Side-chain replacements in a minibinder against a bacterial polymerase nucleotidyl transferase domain

An exposed phenylalanine marks the binding site on the target, a bacterial polymerase nucleotidyl transferase domain-containing protein. It lies on a helical surface of hydrophobic residues and an arginine, beside strands rich in acidic side chains. All structures and binding changes described here were predicted by computation, and none was observed experimentally.

Target sequence: MADASGILVWNTREPLRGLTPEQFELALREKLRGRVKEAWLFGSWGSKNFGRDSDVDLLLVVQTEKSFLERARDFFDVMDLALEMDLLVYTPDEFNSLTDNPSPGFWTSVVASMKRVV

Starting sequence of the 91-residue binder: SDDDDKKKPSVEVYFETDADEEEAKENAKKQFKEALEILEENPDIKKVKLYVMVEGQRVLVGALAVDEDGEIDYFFNPMVGSSFEDLLEAQ

Predicted starting complex, target first:
């Protein structure tokens, strides 16, 4: 939101573009059908703290030899389902390596919060 | 992740690439080093997220956060290549 000097602006942000969480999960599953081995929402999604200022955090498990930018490009249509999405795309080996014995901090937090949707 | 804690101050840093993946990797590494300096020099900032912008979409390449003990937790997207820990250790 651009600066509004001294003017209070109501927050009209719609992180799910007007969908309910249940509708969003359905749309996500349909968009991902046949394209991924697994999909996980993480972060604030699984808590009561998901609100207007939240971003959607999505992790996809896909067997691929593509680079990280090319993986992301393949799923820009999925990213468009939300106002803002943080997307991580890993192979099964990378995912298992990061989550089987997660490092303290970020990966421990991801494992603790993640919810499987595919 | 620290996305669950909307009360903590954070900084988002964005840089652009025109699909040159090696340049994006080098920029991400440089931004991680600068993010470490931001956190060390600014005690009120608890988190720095790093993005590359690709065709109008942000792509998360890493994050740093300060934990309860004042230690820096970090993540660097491993698809970028070398781990961030390798970059933090002497070359």

Each variant was compared with the parent sequence, meaning the best design up to that point. All replacements were in the binder.

Tyr51Arg+Val61Ile altered a strand 2 tyrosine that packed against and hydrogen-bonded to target Asp86, and a strand 3 valine touching target Phe68. The predicted effect on binding was unfavorable. Arg51 formed salt bridges with target Asp55 and Asp86, but the binder shifted, its Arg58 lost those same partners, and Ile61 made no lasting contact. The two arginines may have competed.

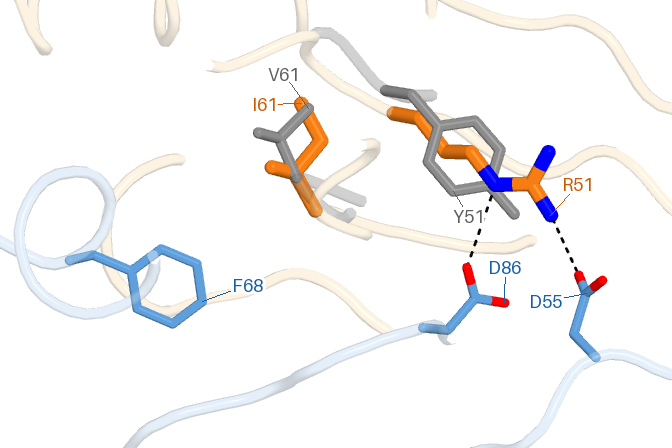
Tyr51Arg+Val61Ile near target Asp55, Phe68 and Asp86, with old side chains in gray, new ones in orange and target residues in blue. Each close-up shows one of several predicted models, with close polar atoms joined by dashes; only those that persist from model to model count as bonds in the text.

Arg58Gln+Val59Lys changed adjacent strand 3 residues. The arginine had formed salt bridges with target Asp55, Glu84 and Asp86, and the valine had packed on target Ala72. The modelled complex was greatly destabilized, and the binder could not be placed reliably. Removing a charge from the acidic patch and adding one at a hydrophobic contact could both have been costly.

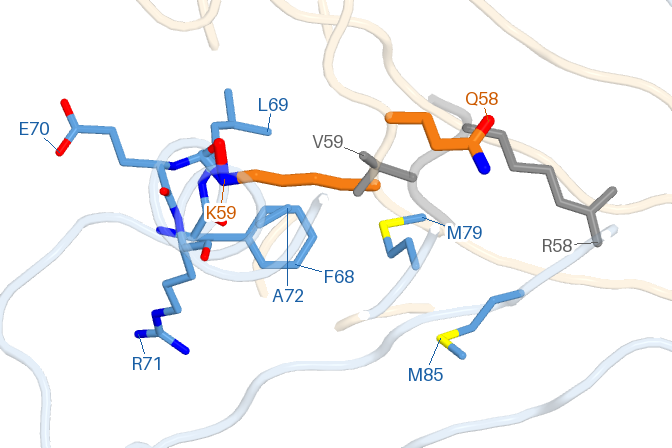
Arg58Gln+Val59Lys with target residues including Phe68, Ala72 and Met79.

Asp3Glu+Lys49Phe replaced a loop aspartate near the like-charged target Asp57 and a strand 2 lysine paired with target Asp86. The model indicated a weaker interface. Neither new residue held a contact, and the lost salt bridge was the likelier cause.

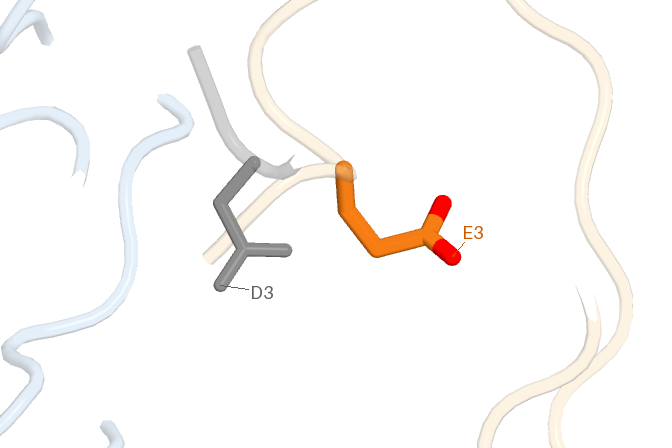
Asp3Glu, with the old binder laid onto the new pose and no target residue close enough to draw.

In Val54Leu+Gln57His, the strand 2 valine had packed on target Arg73 and Phe76, while the strand 3 glutamine had touched target Phe76 and hydrogen-bonded to target Asp80. Predicted affinity increased, and this variant became the parent sequence. Both positions kept their contacts, with Leu54 also reaching target Leu69 and His57 reaching target Met79. The pair probably covered the helical surface more fully.

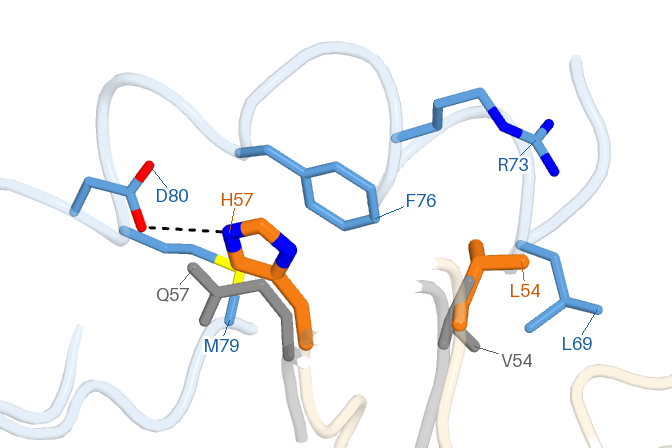
Val54Leu+Gln57His with target Leu69, Arg73, Phe76, Met79 and Asp80.

Ala19Asp+Asn77Gln involved two loop residues, an alanine grazing target Leu69 and an asparagine resting on target Phe68. The computed effect was favorable, and both replacements were carried forward. Asp19 formed a salt bridge with target Arg73, and the longer Gln77 added a hydrogen bond to target Tyr90 while staying on Phe68. Either polar contact could have accounted for the gain.

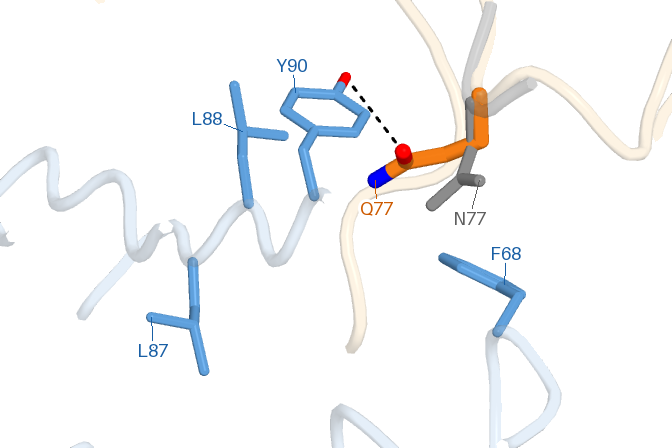
Asn77Gln with target Phe68, Leu87, Leu88 and Tyr90.

Tyr51His+Pro78Ile exchanged the tyrosine on target Asp86 and a loop proline packed on target Tyr90. The complex was predicted to be much less stable. The binder moved, His51 held no contact, Ile78 made a backbone hydrogen bond to Tyr90, and binder Phe75 left target Leu88. Histidine may have been too short to substitute for tyrosine.

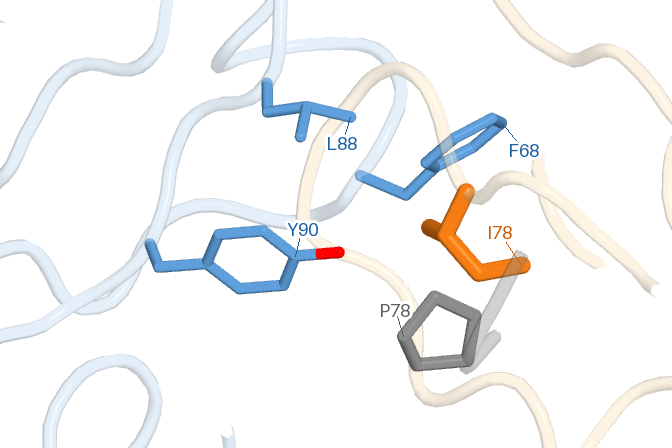
Pro78Ile with target Phe68, Leu88 and Tyr90, the old binder laid onto the new pose.

Glu21Trp+Arg58Leu replaced the arginine at the acidic patch and a helix 1 glutamate hydrogen-bonded to target Ser67 and the backbone of target Leu69. The modelled interface weakened severely, and no dependable binding arrangement emerged. Neither hydrophobic side chain could plausibly have reproduced the original polar interactions.

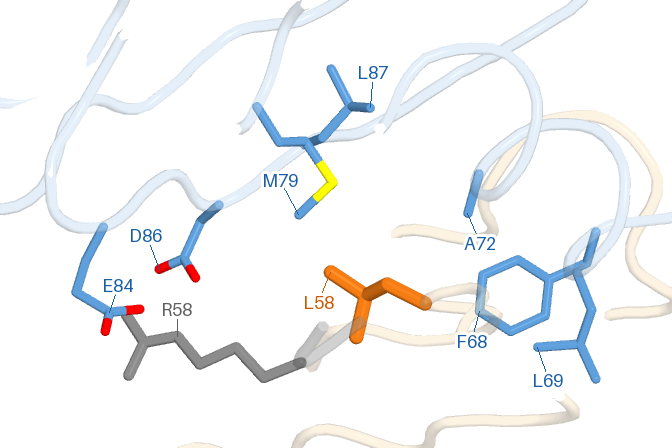
Arg58Leu with target residues including Met79, Glu84 and Asp86, the variant laid onto the earlier design's pose.

Glu21Asp+Tyr51Ala shortened that same glutamate and the tyrosine on target Asp86. Expected affinity decreased. The binder shifted and Ala51 lost contact, while Asp21 hydrogen-bonded to the backbone of target Phe68 and Leu69 but only packed against Ser67. Since Asp21 stayed engaged, the missing tyrosine seemed the greater liability.

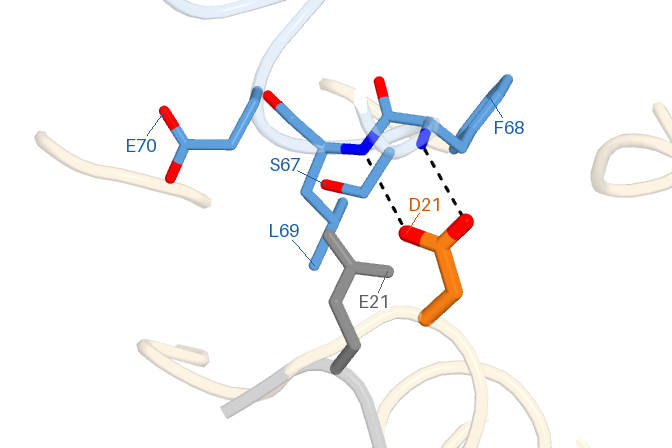
Glu21Asp with target Ser67, Phe68, Leu69 and Glu70.

Glu12Lys+Ala24Leu changed a strand 1 glutamate close to the like-charged target Asp55 and a helix 1 alanine that scarcely reached target Leu69. The prediction was favorable, giving a new parent sequence. Lys12 formed a salt bridge with Asp55, and Leu24 packed on target Phe68 and Leu69. Relief of repulsion and fuller hydrophobic packing were both plausible contributors.

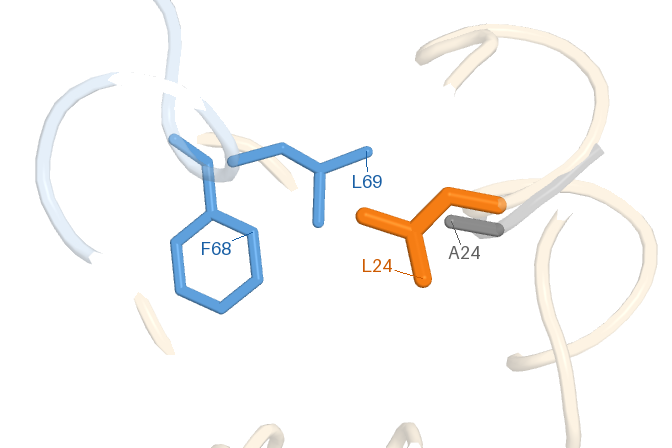
Ala24Leu with target Phe68 and Leu69.

Tyr51Val+Met79Arg removed the tyrosine's contact with target Asp86 and replaced a loop methionine lying on target Phe68. The computed complex was strongly destabilized. Neither new side chain engaged the target steadily. Valine could not offer the hydrogen bond, and arginine probably suited the hydrophobic surface poorly.

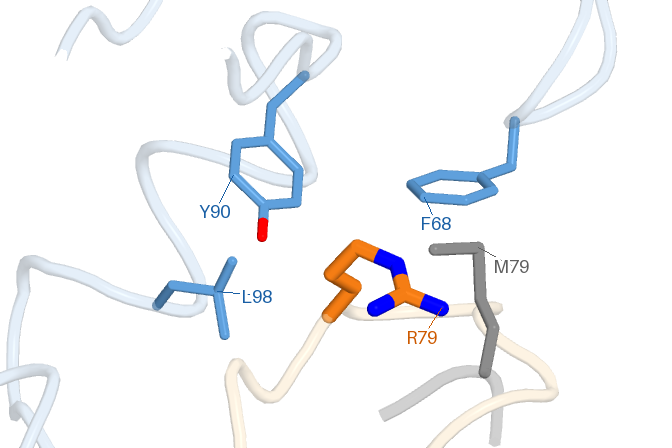
Met79Arg with target Phe68, Tyr90 and Leu98, the old binder laid onto the new pose.

Pro78Phe replaced only the loop proline, which now packed on target Tyr90 and Glu94. The model left the interface about as strong as before, and the parent sequence was retained. Phe78 packed on target Phe68 while binder Met79 lost that contact, suggesting an even exchange.

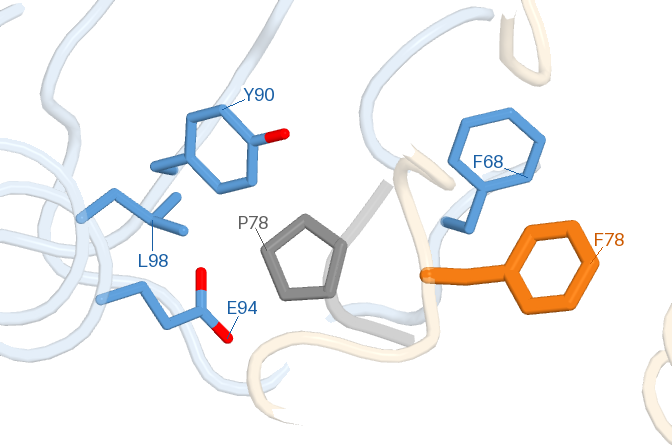
Pro78Phe with target Phe68, Tyr90, Glu94 and Leu98.

Tyr51His+Arg58Thr altered both the tyrosine on target Asp86 and the arginine bridging target Asp55, Glu84 and Asp86. Predicted affinity fell sharply. The binder shifted, both new residues merely brushed the acidic patch, and binder Val61 left target Phe68. The shorter side chains apparently could not hold this region in place.

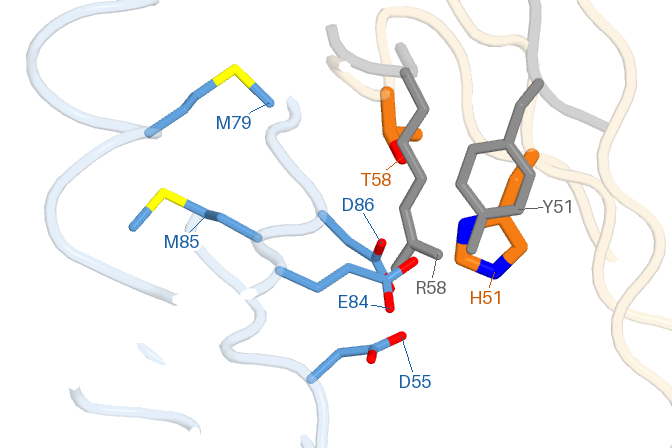
Tyr51His+Arg58Thr with target Asp55, Met79, Glu84, Met85 and Asp86.

Asp19Ile+Phe75Tyr replaced the aspartate paired with target Arg73 and a strand 4 phenylalanine packed on target Leu88 and Phe106. The modelled effect was unfavorable. Ile19 only grazed target Leu69, and Tyr75 kept Phe106 but lost Leu88. The missing salt bridge, a hydroxyl in hydrophobic surroundings, or both may have been responsible.

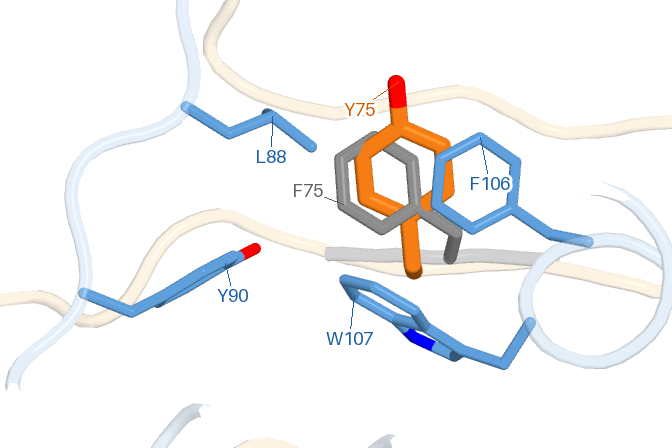
Phe75Tyr with target Leu88, Tyr90, Phe106 and Trp107.

Ser1His+Lys12Met changed the terminal serine, which had no stable contact, and the lysine paired with target Asp55. The predicted stability of the complex was essentially unchanged, and the pair was not adopted. Neither new residue engaged the target, so the Lys12 salt bridge appeared dispensable. The earlier gain may have owed more to removing the glutamate or adding Leu24.

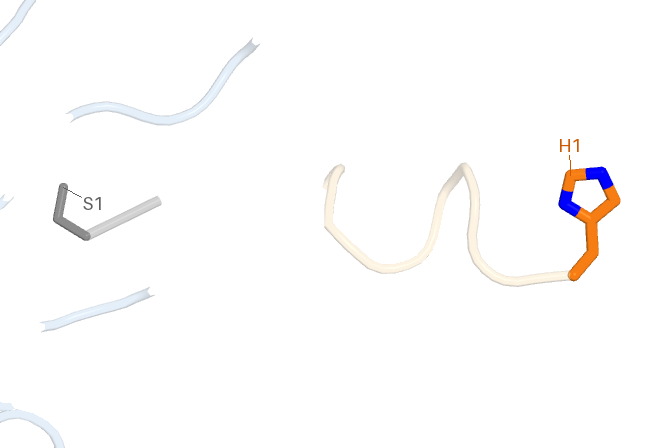
Ser1His, with the old binder laid onto the new pose and no target residue close enough to draw.

Lys33Leu replaced a helix 1 lysine that made no persistent contact with the target. The computed interface remained intact, and the parent sequence stood. Leu33 made none either, consistent with a position outside the interface.

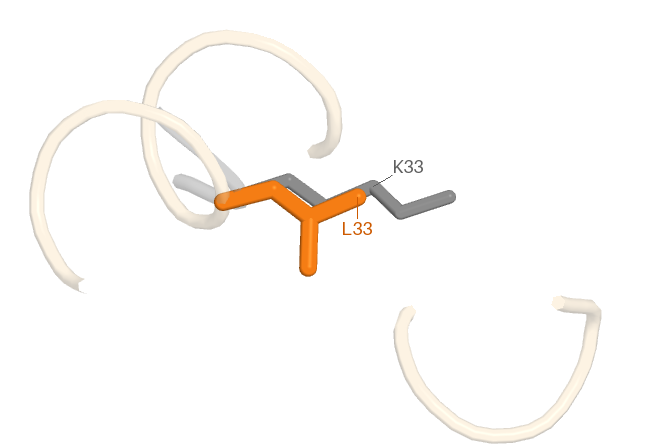
Lys33Leu, with no target residue close enough to draw.

Asp3Ser+Pro78Ser changed a loop aspartate, by now out of steady contact, and the proline on target Tyr90 and Glu94. Expected affinity was maintained, and the variant was set aside. Ser3 stayed unengaged and Ser78 touched those residues only lightly, suggesting that the proline's packing contributed little.

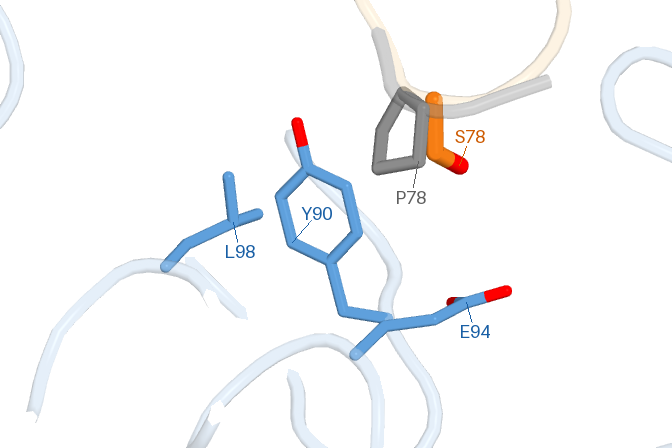
Pro78Ser with target Tyr90, Glu94 and Leu98.

Phe76Ala truncated a strand 4 phenylalanine of the binder that had no lasting contact with the target. The predicted effect was favorable, and the replacement was kept. Ala76 had no such contact either, so the contacts did not explain the gain.

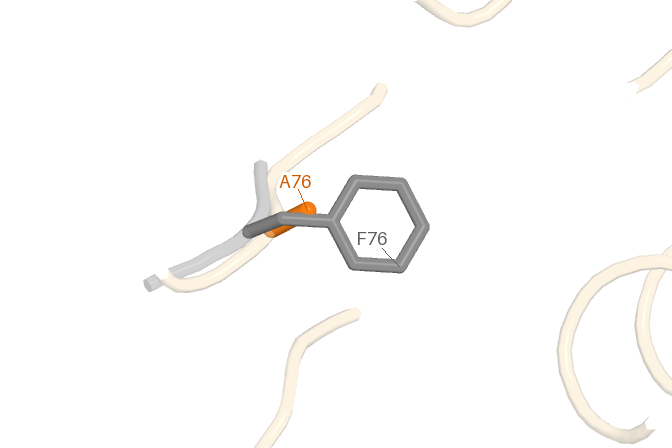
Phe76Ala, with no target residue close enough to draw.

This last variant was the best overall, carrying Glu12Lys+Ala19Asp+Ala24Leu+Val54Leu+Gln57His+Phe76Ala+Asn77Gln. It was predicted to bind far better than the starting design, with a confidently modelled interface.

Final sequence: SDDDDKKKPSVKVYFETDDDEEELKENAKKQFKEALEILEENPDIKKVKLYVMLEGHRVLVGALAVDEDGEIDYFAQPMVGSSFEDLLEAQ

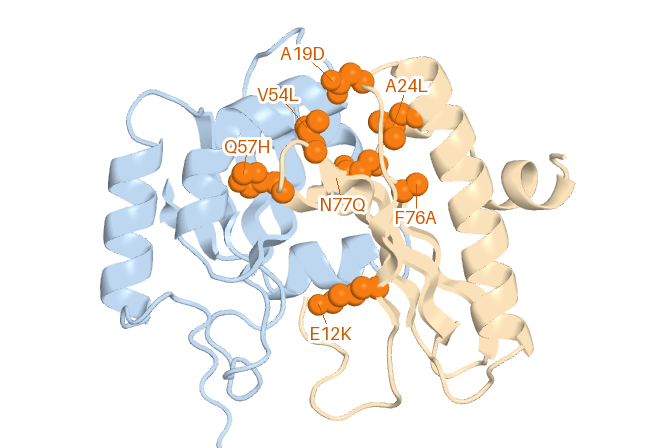
The whole final complex, with the target in pale blue, the binder in pale orange and side chains that differ from the start as orange spheres.

Overall, the predictions favored a binder that met the target's acidic patch of Asp55, Glu84 and Asp86 with long basic or hydrogen-bonding side chains: Arg58, Tyr51 and Lys49. Every variant lacking Arg58 fared far worse, and every one lacking Tyr51 fared worse or far worse, although each also carried a second replacement.

On the target's helical surface around Phe68, Leu69, Ala72 and Phe76, the predictions favored hydrophobic packing from binder Leu24, Leu54, Val59, Val61 and Met79, with binder Phe75 covering target Leu88, Phe106 and Trp107 nearby. Matched polar groups bordered this packing: binder Asp19 and Glu55 at target Arg73, Glu21 at target Ser67 and the adjoining backbone, His57 at target Asp80, and Gln77 at target Tyr90. Binder positions 1, 3, 33 and 78 tolerated change, position 12 accepted lysine or methionine, and alanine was preferred to phenylalanine at position 76. The predictions argued against shortening or neutralizing the side chains around target Asp86, crowding a second arginine beside binder Arg58, and placing charges on the hydrophobic contacts with target Phe68 and Ala72.